# Fitting a helical minibinder to a RatA family toxin

The surface this binder covers is a largely hydrophobic patch of helices, strands and loops, with a few charged side chains alongside. It belongs to a type II toxin-antitoxin system RatA family toxin from a Gammaproteobacteria bacterium.

Target sequence: MPAHATRRTLPWSCEQLFDLAADVERYPEFIPGWQNVRVLERSNNRLTVEQCLGLGPLQHCFTSSAVLERPSRLTVSSSDEPFRELHIEWLFEAAGNHCITTLTVSLEIDNPLLENAAETLFILGSDDIIARFEQRAREVFGVNHDNSRE

The starting 68-residue minibinder: MKSMEELIKEYAEKFIEKYKSGGEVDVRKELLEAIKEFKKLDPDDSMEGRNYRFLLLYYIFIKLLKNQ

Folding the sequences together gives this model.
């Protein structure tokens, strides 16, 4: 499956945005459907994360591995069921007092019906997730990159 | 009156029934149609309505997964 990318230029530093994206245990606070996030292992620049997605008793849990290259790149991958491959990349590129933030998703699932559903979820979901990520950044950091000061 | 959670379950069950009936199912088209129907219930595009539409996608995906 070809990768789907969503991109926004955000008025915070790449360090701030990276740290927000890497704080996966806070995702349930602002992303609906995220439940029971646990960091199972933390080393150098890697995390092993268990997350459950769903609504009430209907949920699916899976484990993923994250590689942290602060402040520029956060890569998440999983081969846990149902994924043959799940790949998510956050890319943060400095642009003056802004940070160009790109969220890229690609996946493969052997069942074509399930793969089409997952693609739709992750494509539409990635647009929604980056919008919620931006709103969370406003709540946590405020509007602090306005250089129009007098 | 039906709750948004009940509506989510109803859409997911209809989707699964189409799958089980052996007809061709255009998953992307059916999911986009479901999103459109849920948007009609939230004409102001509220945050709560957006949350339910996002949860609809999760719920349908998980129902498909558990019916495989």
């Amino acid at each position: 499956m070809p990768a789907h990318a969503t991109r926004r230029t955000l008025p915070w530093s790449c360090e701030q945005l990276f740290d927000l994206a890497a704080d996966v245990e806070r995702y349930p606070e602002f992303i609906p459907g995220w439940q029971n996030v646990r960091v199972l292992e933390r080393s150098n620049n890697r995390l092993t994360v268990e997350q459950c997605l769903g609504l009430g008793p209907l949920q699916h849990c899976f484990t993923s591995s994250a590689v942290l290259e602060r402040p520029s790149r956060l890569t998440v991958s999983s081969s846990d069921e149902p994924f043959r491959e799940l790949h998510i990349e956050w890319l943060f590129e400095a642009a003056g007092n802004h940070c160009i933030t790109t969220l890229t998703v690609s996946l493969e699932i052997d069942n074509p019906l399930l793969e089409n559903a997952a693609e739709t979820l992750f494509i539409l979901g990635s647009d929604d997730i980056i919008a919620r990520f931006e709103q969370r950044a406003r709540e946590v950091f405020g509007v602090n990159h306005d250089n129009s000061r007098e | 009156m039906k709750s948004m959670e009940e509506l989510i379950k109803e859409y997911a069950e209809k989707f699964i029934e189409k799958y089980k009936s052996g007809g061709e199912v255009d998953v992307r088209k059916e999911l986009l149609e479901a999103i459109k129907e849920f948007k009609k219930l939230d004409p102001d595009d509220s945050m709560e309505g957006r949350n339910y539409r996002f949860l609809l996608l999760y719920y349908i995906f998980i129902k498909l997964l558990k019916n495989q």

Nothing here is measured: every structure and every effect on binding is a prediction. Each mutant is built on, and compared with, the best design so far, called the template.

## The target's helical face and neighboring strands

What does Tyr19Ile do in the binder's first helix? It is predicted to bind more tightly and becomes the template. Both side chains rest against target Leu113, so that contact does not explain the gain. Small adjustments elsewhere may: binder Phe61 reaches target Ile109, and binder Lys66 hydrogen-bonds to the backbone of target Gln59.

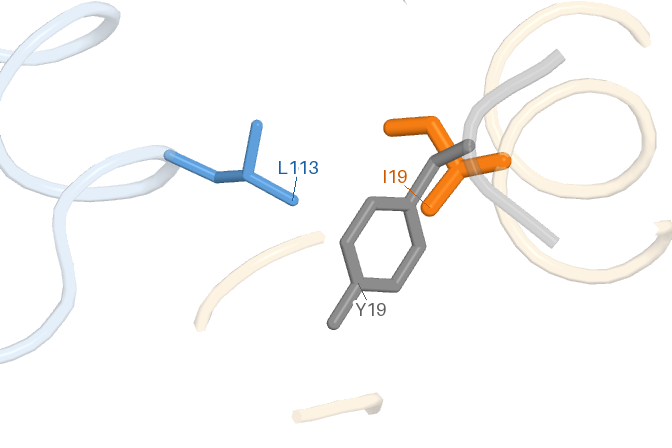
Tyr19Ile beside target Leu113, with the old side chain gray, the new one orange and the target blue. Here and below, any dashes link polar atoms that lie close in one sampled model; only those that persist from model to model count as bonds in the text.

What about Ile19Leu, Leu31Asn and Gln68Asp together? The calculation strongly disfavors them. Position 19 lets go of target Leu113, the polar Asn31 keeps target Thr120 but loses Ala117, and position 68 gives up its hydrogen bond to target Asn111. Any of these losses could contribute.

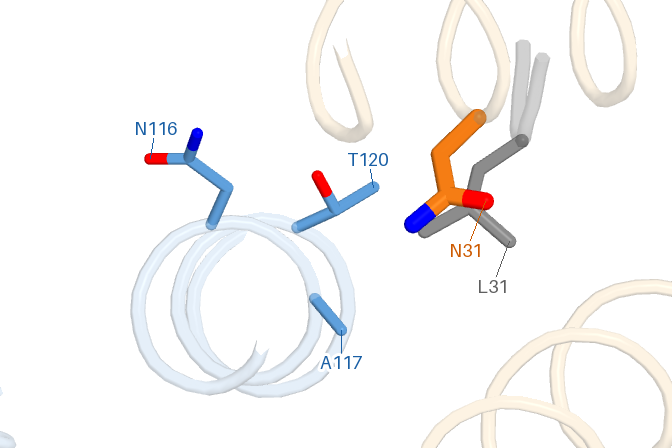
Leu31Asn with target Asn116, Ala117 and Thr120.

How does the third helix respond to Leu55Val, Leu57Phe and Ile62Phe? The mutant is predicted to bind far more weakly, and its placement is uncertain. In the template, binder Leu55 meets target Pro32 and Leu55, binder Leu57 meets Leu121 and Leu124, and binder Ile62 lies along the strand from Leu58 to His60. The rings may crowd these sites.

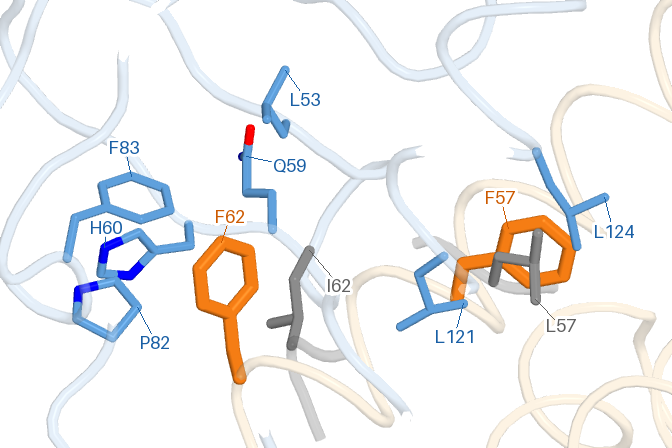
Ile62Phe and Leu57Phe near target Gln59, His60, Leu121 and Leu124.

## Around target Arg132 and Thr120

What happens with Arg50Ala alone? It is computed to be unfavorable. The arginine only grazes target Asp128 and Arg132, while alanine settles against target Pro32. New contacts form elsewhere, but binder Asn51 loses its hydrogen bond to Arg132 and binder Val27 leaves target Leu113 and Ala117, suggesting a cost spread across the interface.

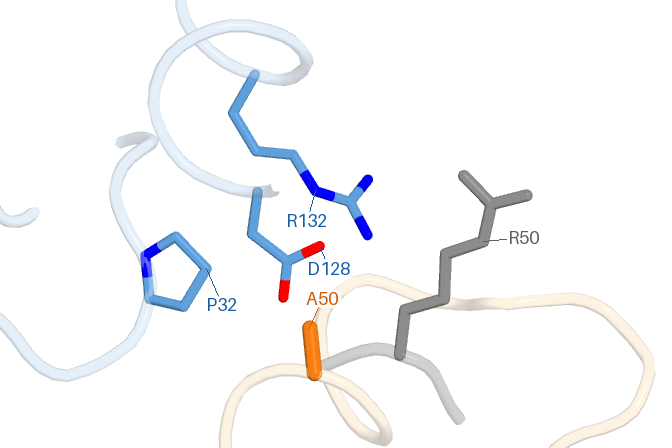
Arg50Ala with target Pro32, Asp128 and Arg132.

How do Glu5Ile, Leu31Phe and Ile35Val fare? They are strongly disfavored by the calculation. Ile5 closes on target Leu55, Phe31 trades target Ala117 for Leu124, and the shorter Val35 loses a faint contact with Leu124. Adding hydrophobic surface apparently cannot substitute for fit.

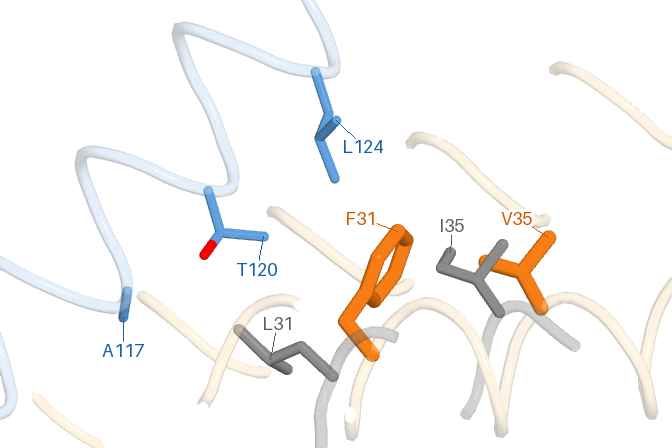
Leu31Phe and Ile35Val facing target Ala117, Thr120 and Leu124.

What follows from Arg50Ser, Leu65Ala and Gln68Arg? Predicted binding is much weaker, and the binder shifts. Ser50 hydrogen-bonds to target Arg132, but Ala65 keeps only target Leu114, abandoning His60 and Pro82, and Arg68 lacks the hydrogen bond to target Asn111. Together these losses may loosen the binder's C-terminal end.

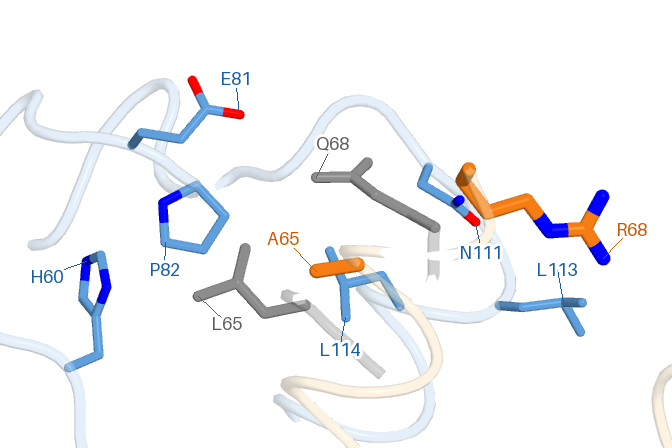
Leu65Ala and Gln68Arg near target His60, Pro82, Asn111 and Leu114.

## From target Pro32 to Pro82

What is the effect of Arg50Ala, Tyr58Phe and Leu64Phe? The combination is computed to be highly unfavorable, with no reliable bound structure. It removes the hydroxyl from a ring lying against target Gly33 and Leu121, and enlarges a side chain that skims Leu113, Leu114 and Ala117. Arg50Ala is already disfavored alone, but the other mutations' shares are unknown.

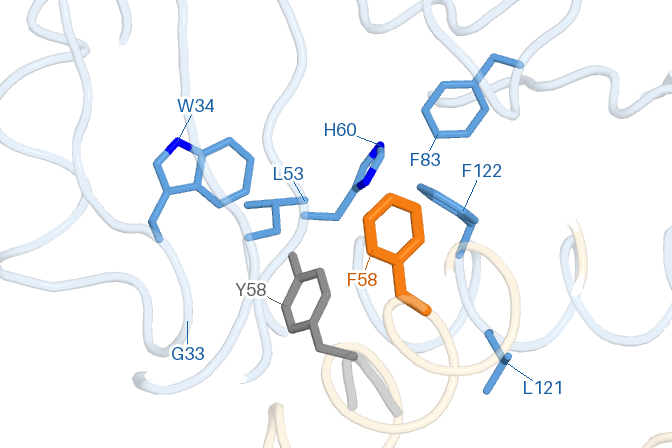
Tyr58Phe among target Gly33, Trp34, Leu53 and Leu121.

And Leu31Val, Asn51Tyr and Tyr58Trp? This mutant is predicted to bind far more weakly. Trp58 keeps target Leu121 and exchanges Gly33 for Leu53 and Gly54. Meanwhile, Val31 falls short of target Ala117, and Tyr51 loses both target Pro32 and the hydrogen bond to Arg132. The larger ring's reach does not appear to compensate.

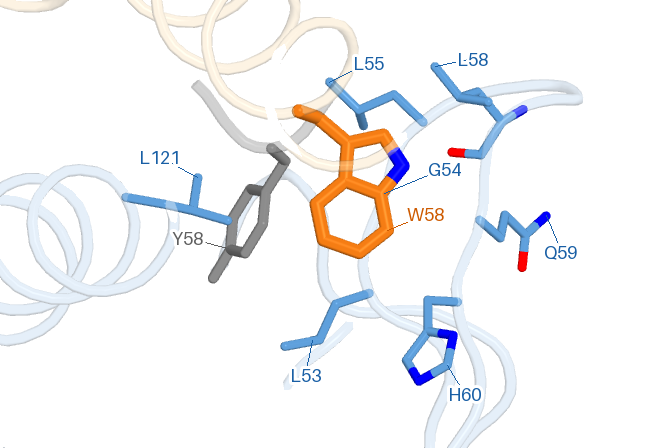
Tyr58Trp with target Leu53, Gly54 and Leu121.

Where do Val27Trp, Asn51Glu and Leu65Tyr lead? The calculation strongly disfavors them and cannot place the binder with confidence. Binder Val27 ordinarily nestles against target Leu113, Asn116 and Ala117, where tryptophan may be too large. Without a dependable structure, that remains a guess.

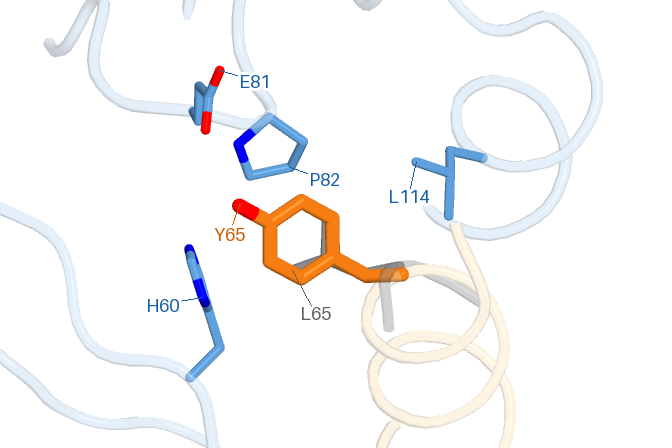
Leu65Tyr near target His60, Glu81, Pro82 and Leu114.

Does the extra methylene in Asn51Gln matter? Yes, the mutant is predicted to bind more weakly. Glutamine still touches target Pro32 but no longer hydrogen-bonds to Arg132, and binder Phe54, Tyr59 and Phe61 all lose some packing. The longer side chain may disturb how the third helix sits.

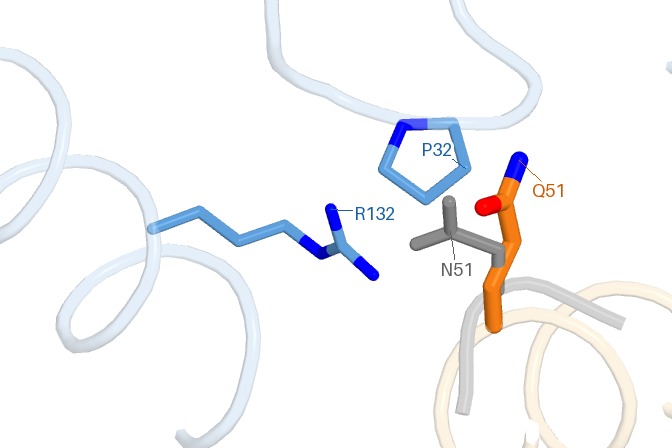
Asn51Gln beside target Pro32 and Arg132.

How about Arg50Glu, Phe54Tyr and Leu65Ala? They are computed to be very unfavorable, leaving the bound arrangement unresolved. Glutamate could in principle pair with target Arg132. However, Tyr54 brings a hydroxyl to where phenylalanine meets target Pro32, Gly125 and Ile129, and Ala65 removes hydrophobic bulk. The individual effects cannot be separated.

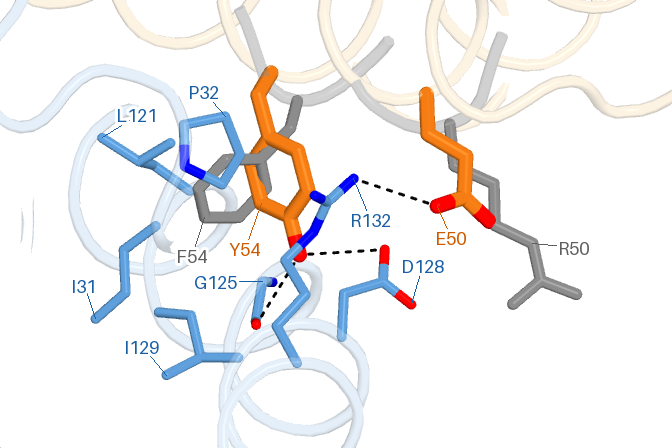
Phe54Tyr and Arg50Glu near target Pro32, Gly125, Asp128, Ile129 and Arg132.

What does Leu65Tyr do by itself? It is predicted to bind much more weakly. Tyrosine retains target His60, Pro82 and Leu114 and even adds a hydrogen bond to Glu81, although binder Val27 loses target Ala117. The contacts do not explain so large a penalty; perhaps the ring is awkward to accommodate.

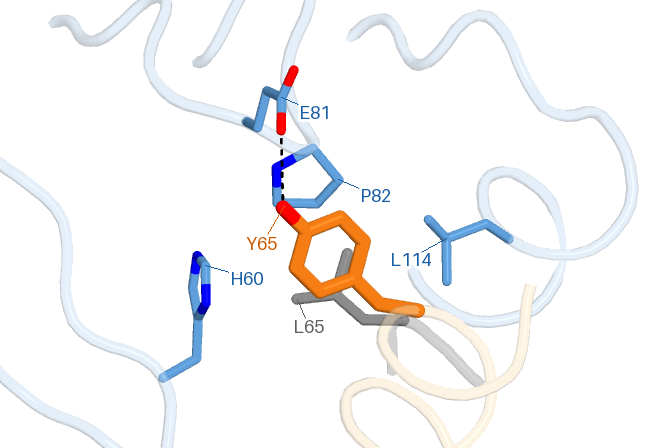
Leu65Tyr with target His60, Glu81, Pro82 and Leu114.

## Target Leu121 and its surroundings

What comes of Leu31Met, Phe54Gln and Tyr58Ala? The mutant is predicted to bind far more tightly and becomes the template. Met31 preserves contact with target Ala117 and Thr120. Gln54 keeps only target Pro32, and Ala58 only Leu121. Binder Ile62 now reaches target Leu53, and a backbone hydrogen bond links binder Arg50 to target Arg132. Shedding the rings may let the helix seat better, though no single mutation can be credited.

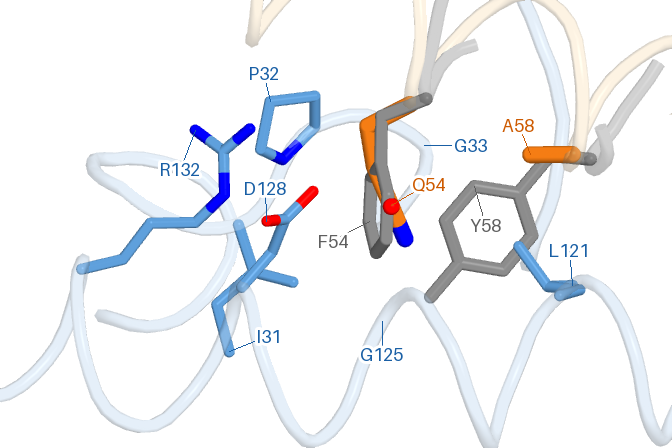
Phe54Gln and Tyr58Ala facing target Pro32, Gly33, Leu121 and Gly125.

How does this template respond to Leu57Asn? The mutation is strongly disfavored by the calculation. Leucine spans target Leu121 and Leu124, whereas asparagine reaches only Leu121. Burying a polar amide against leucine is probably costly, and a new salt bridge from binder Arg50 to target Asp128 does not make up for it.

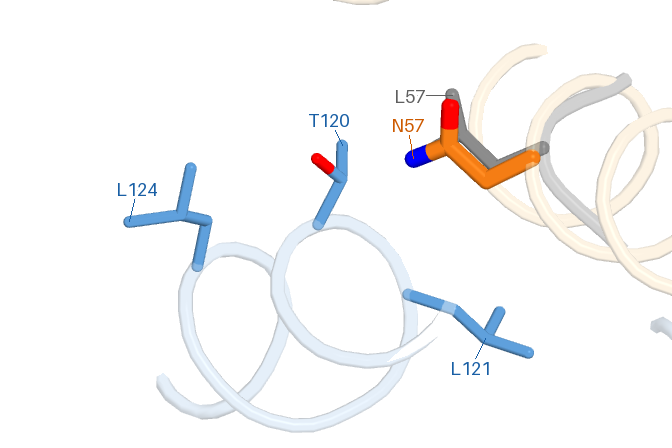
Leu57Asn beside target Thr120, Leu121 and Leu124.

What about Ile19Glu, Val25Asn and Met31Tyr? Predicted binding is far weaker. Glu19 and Asn25 press polar groups against hydrophobic target Leu113, while binder Val27 loses that contact. Tyr31, like phenylalanine before it, swaps target Ala117 for Leu124. Either the polarity or the ring could be responsible.

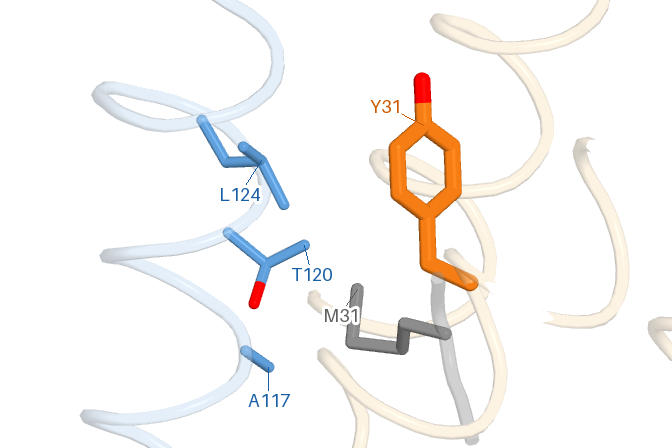
Met31Tyr with target Ala117, Thr120 and Leu124.

## Along the binder's third helix

How do Asn51Ala, Lys63Leu and Leu65Ile fare? They are favored by the calculation and carried forward. Ala51 keeps target Pro32, Leu63 offers target Leu58 a fully nonpolar partner, and Ile65 retains target His60, Pro82 and Leu114. Positions 50 and 51 lose their hydrogen bonds to target Arg132, but binder Met47 gains a backbone hydrogen bond to it, and binder Ile8 meets target Leu55. These gains may offset the losses.

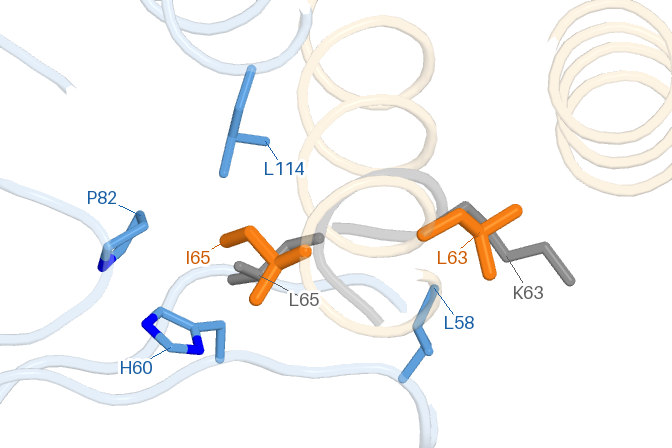
Leu65Ile and Lys63Leu near target Leu58, His60, Pro82 and Leu114.

## What this surface wants

The best design overall combines Tyr19Ile, Leu31Met, Asn51Ala, Phe54Gln, Tyr58Ala, Lys63Leu and Leu65Ile. Its complex is modelled confidently, and it is predicted to bind far more tightly than the starting binder.

Its sequence: MKSMEELIKEYAEKFIEKIKSGGEVDVRKEMLEAIKEFKKLDPDDSMEGRAYRQLLLAYIFILLIKNQ

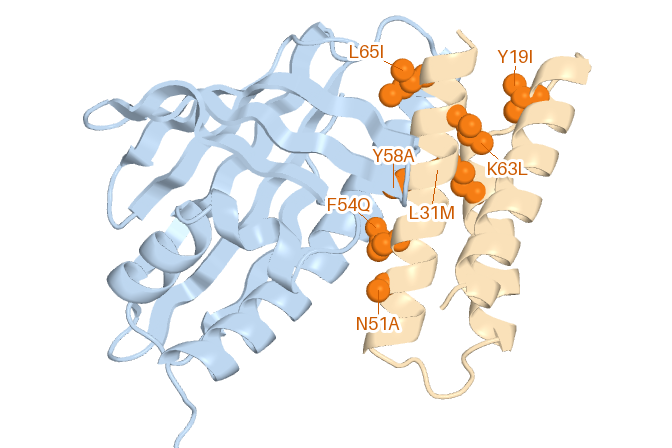
The whole final complex, with the target pale blue, the binder pale orange and the mutated side chains as orange spheres.

The predictions favor a hydrophobic third helix. Binder Leu57 covers target Leu121 and Leu124, binder Ile62 and Leu63 meet the strand around target Leu58, and leucine or isoleucine at 65 fits against target His60, Pro82 and Leu114. Binder Phe61, never mutated, sits among target Phe83, Ile109, Leu114 and Leu121.

On the second helix, the favored designs keep Val27, retain Arg28 for a salt bridge with target Glu119, and use leucine or methionine at 31 to reach both target Ala117 and Thr120. Isoleucine is favored over tyrosine at 19. Alanine at 51 and 58 and glutamine at 54 are supported only in combination with other mutations.

The calculation argues most directly against asparagine at 57 and tyrosine at 65, and less sharply against alanine at 50 and glutamine at 51. Every mutant that introduces a new aromatic side chain is strongly disfavored, usually alongside other changes, which suggests choosing well-fitted aliphatic side chains over extra bulk.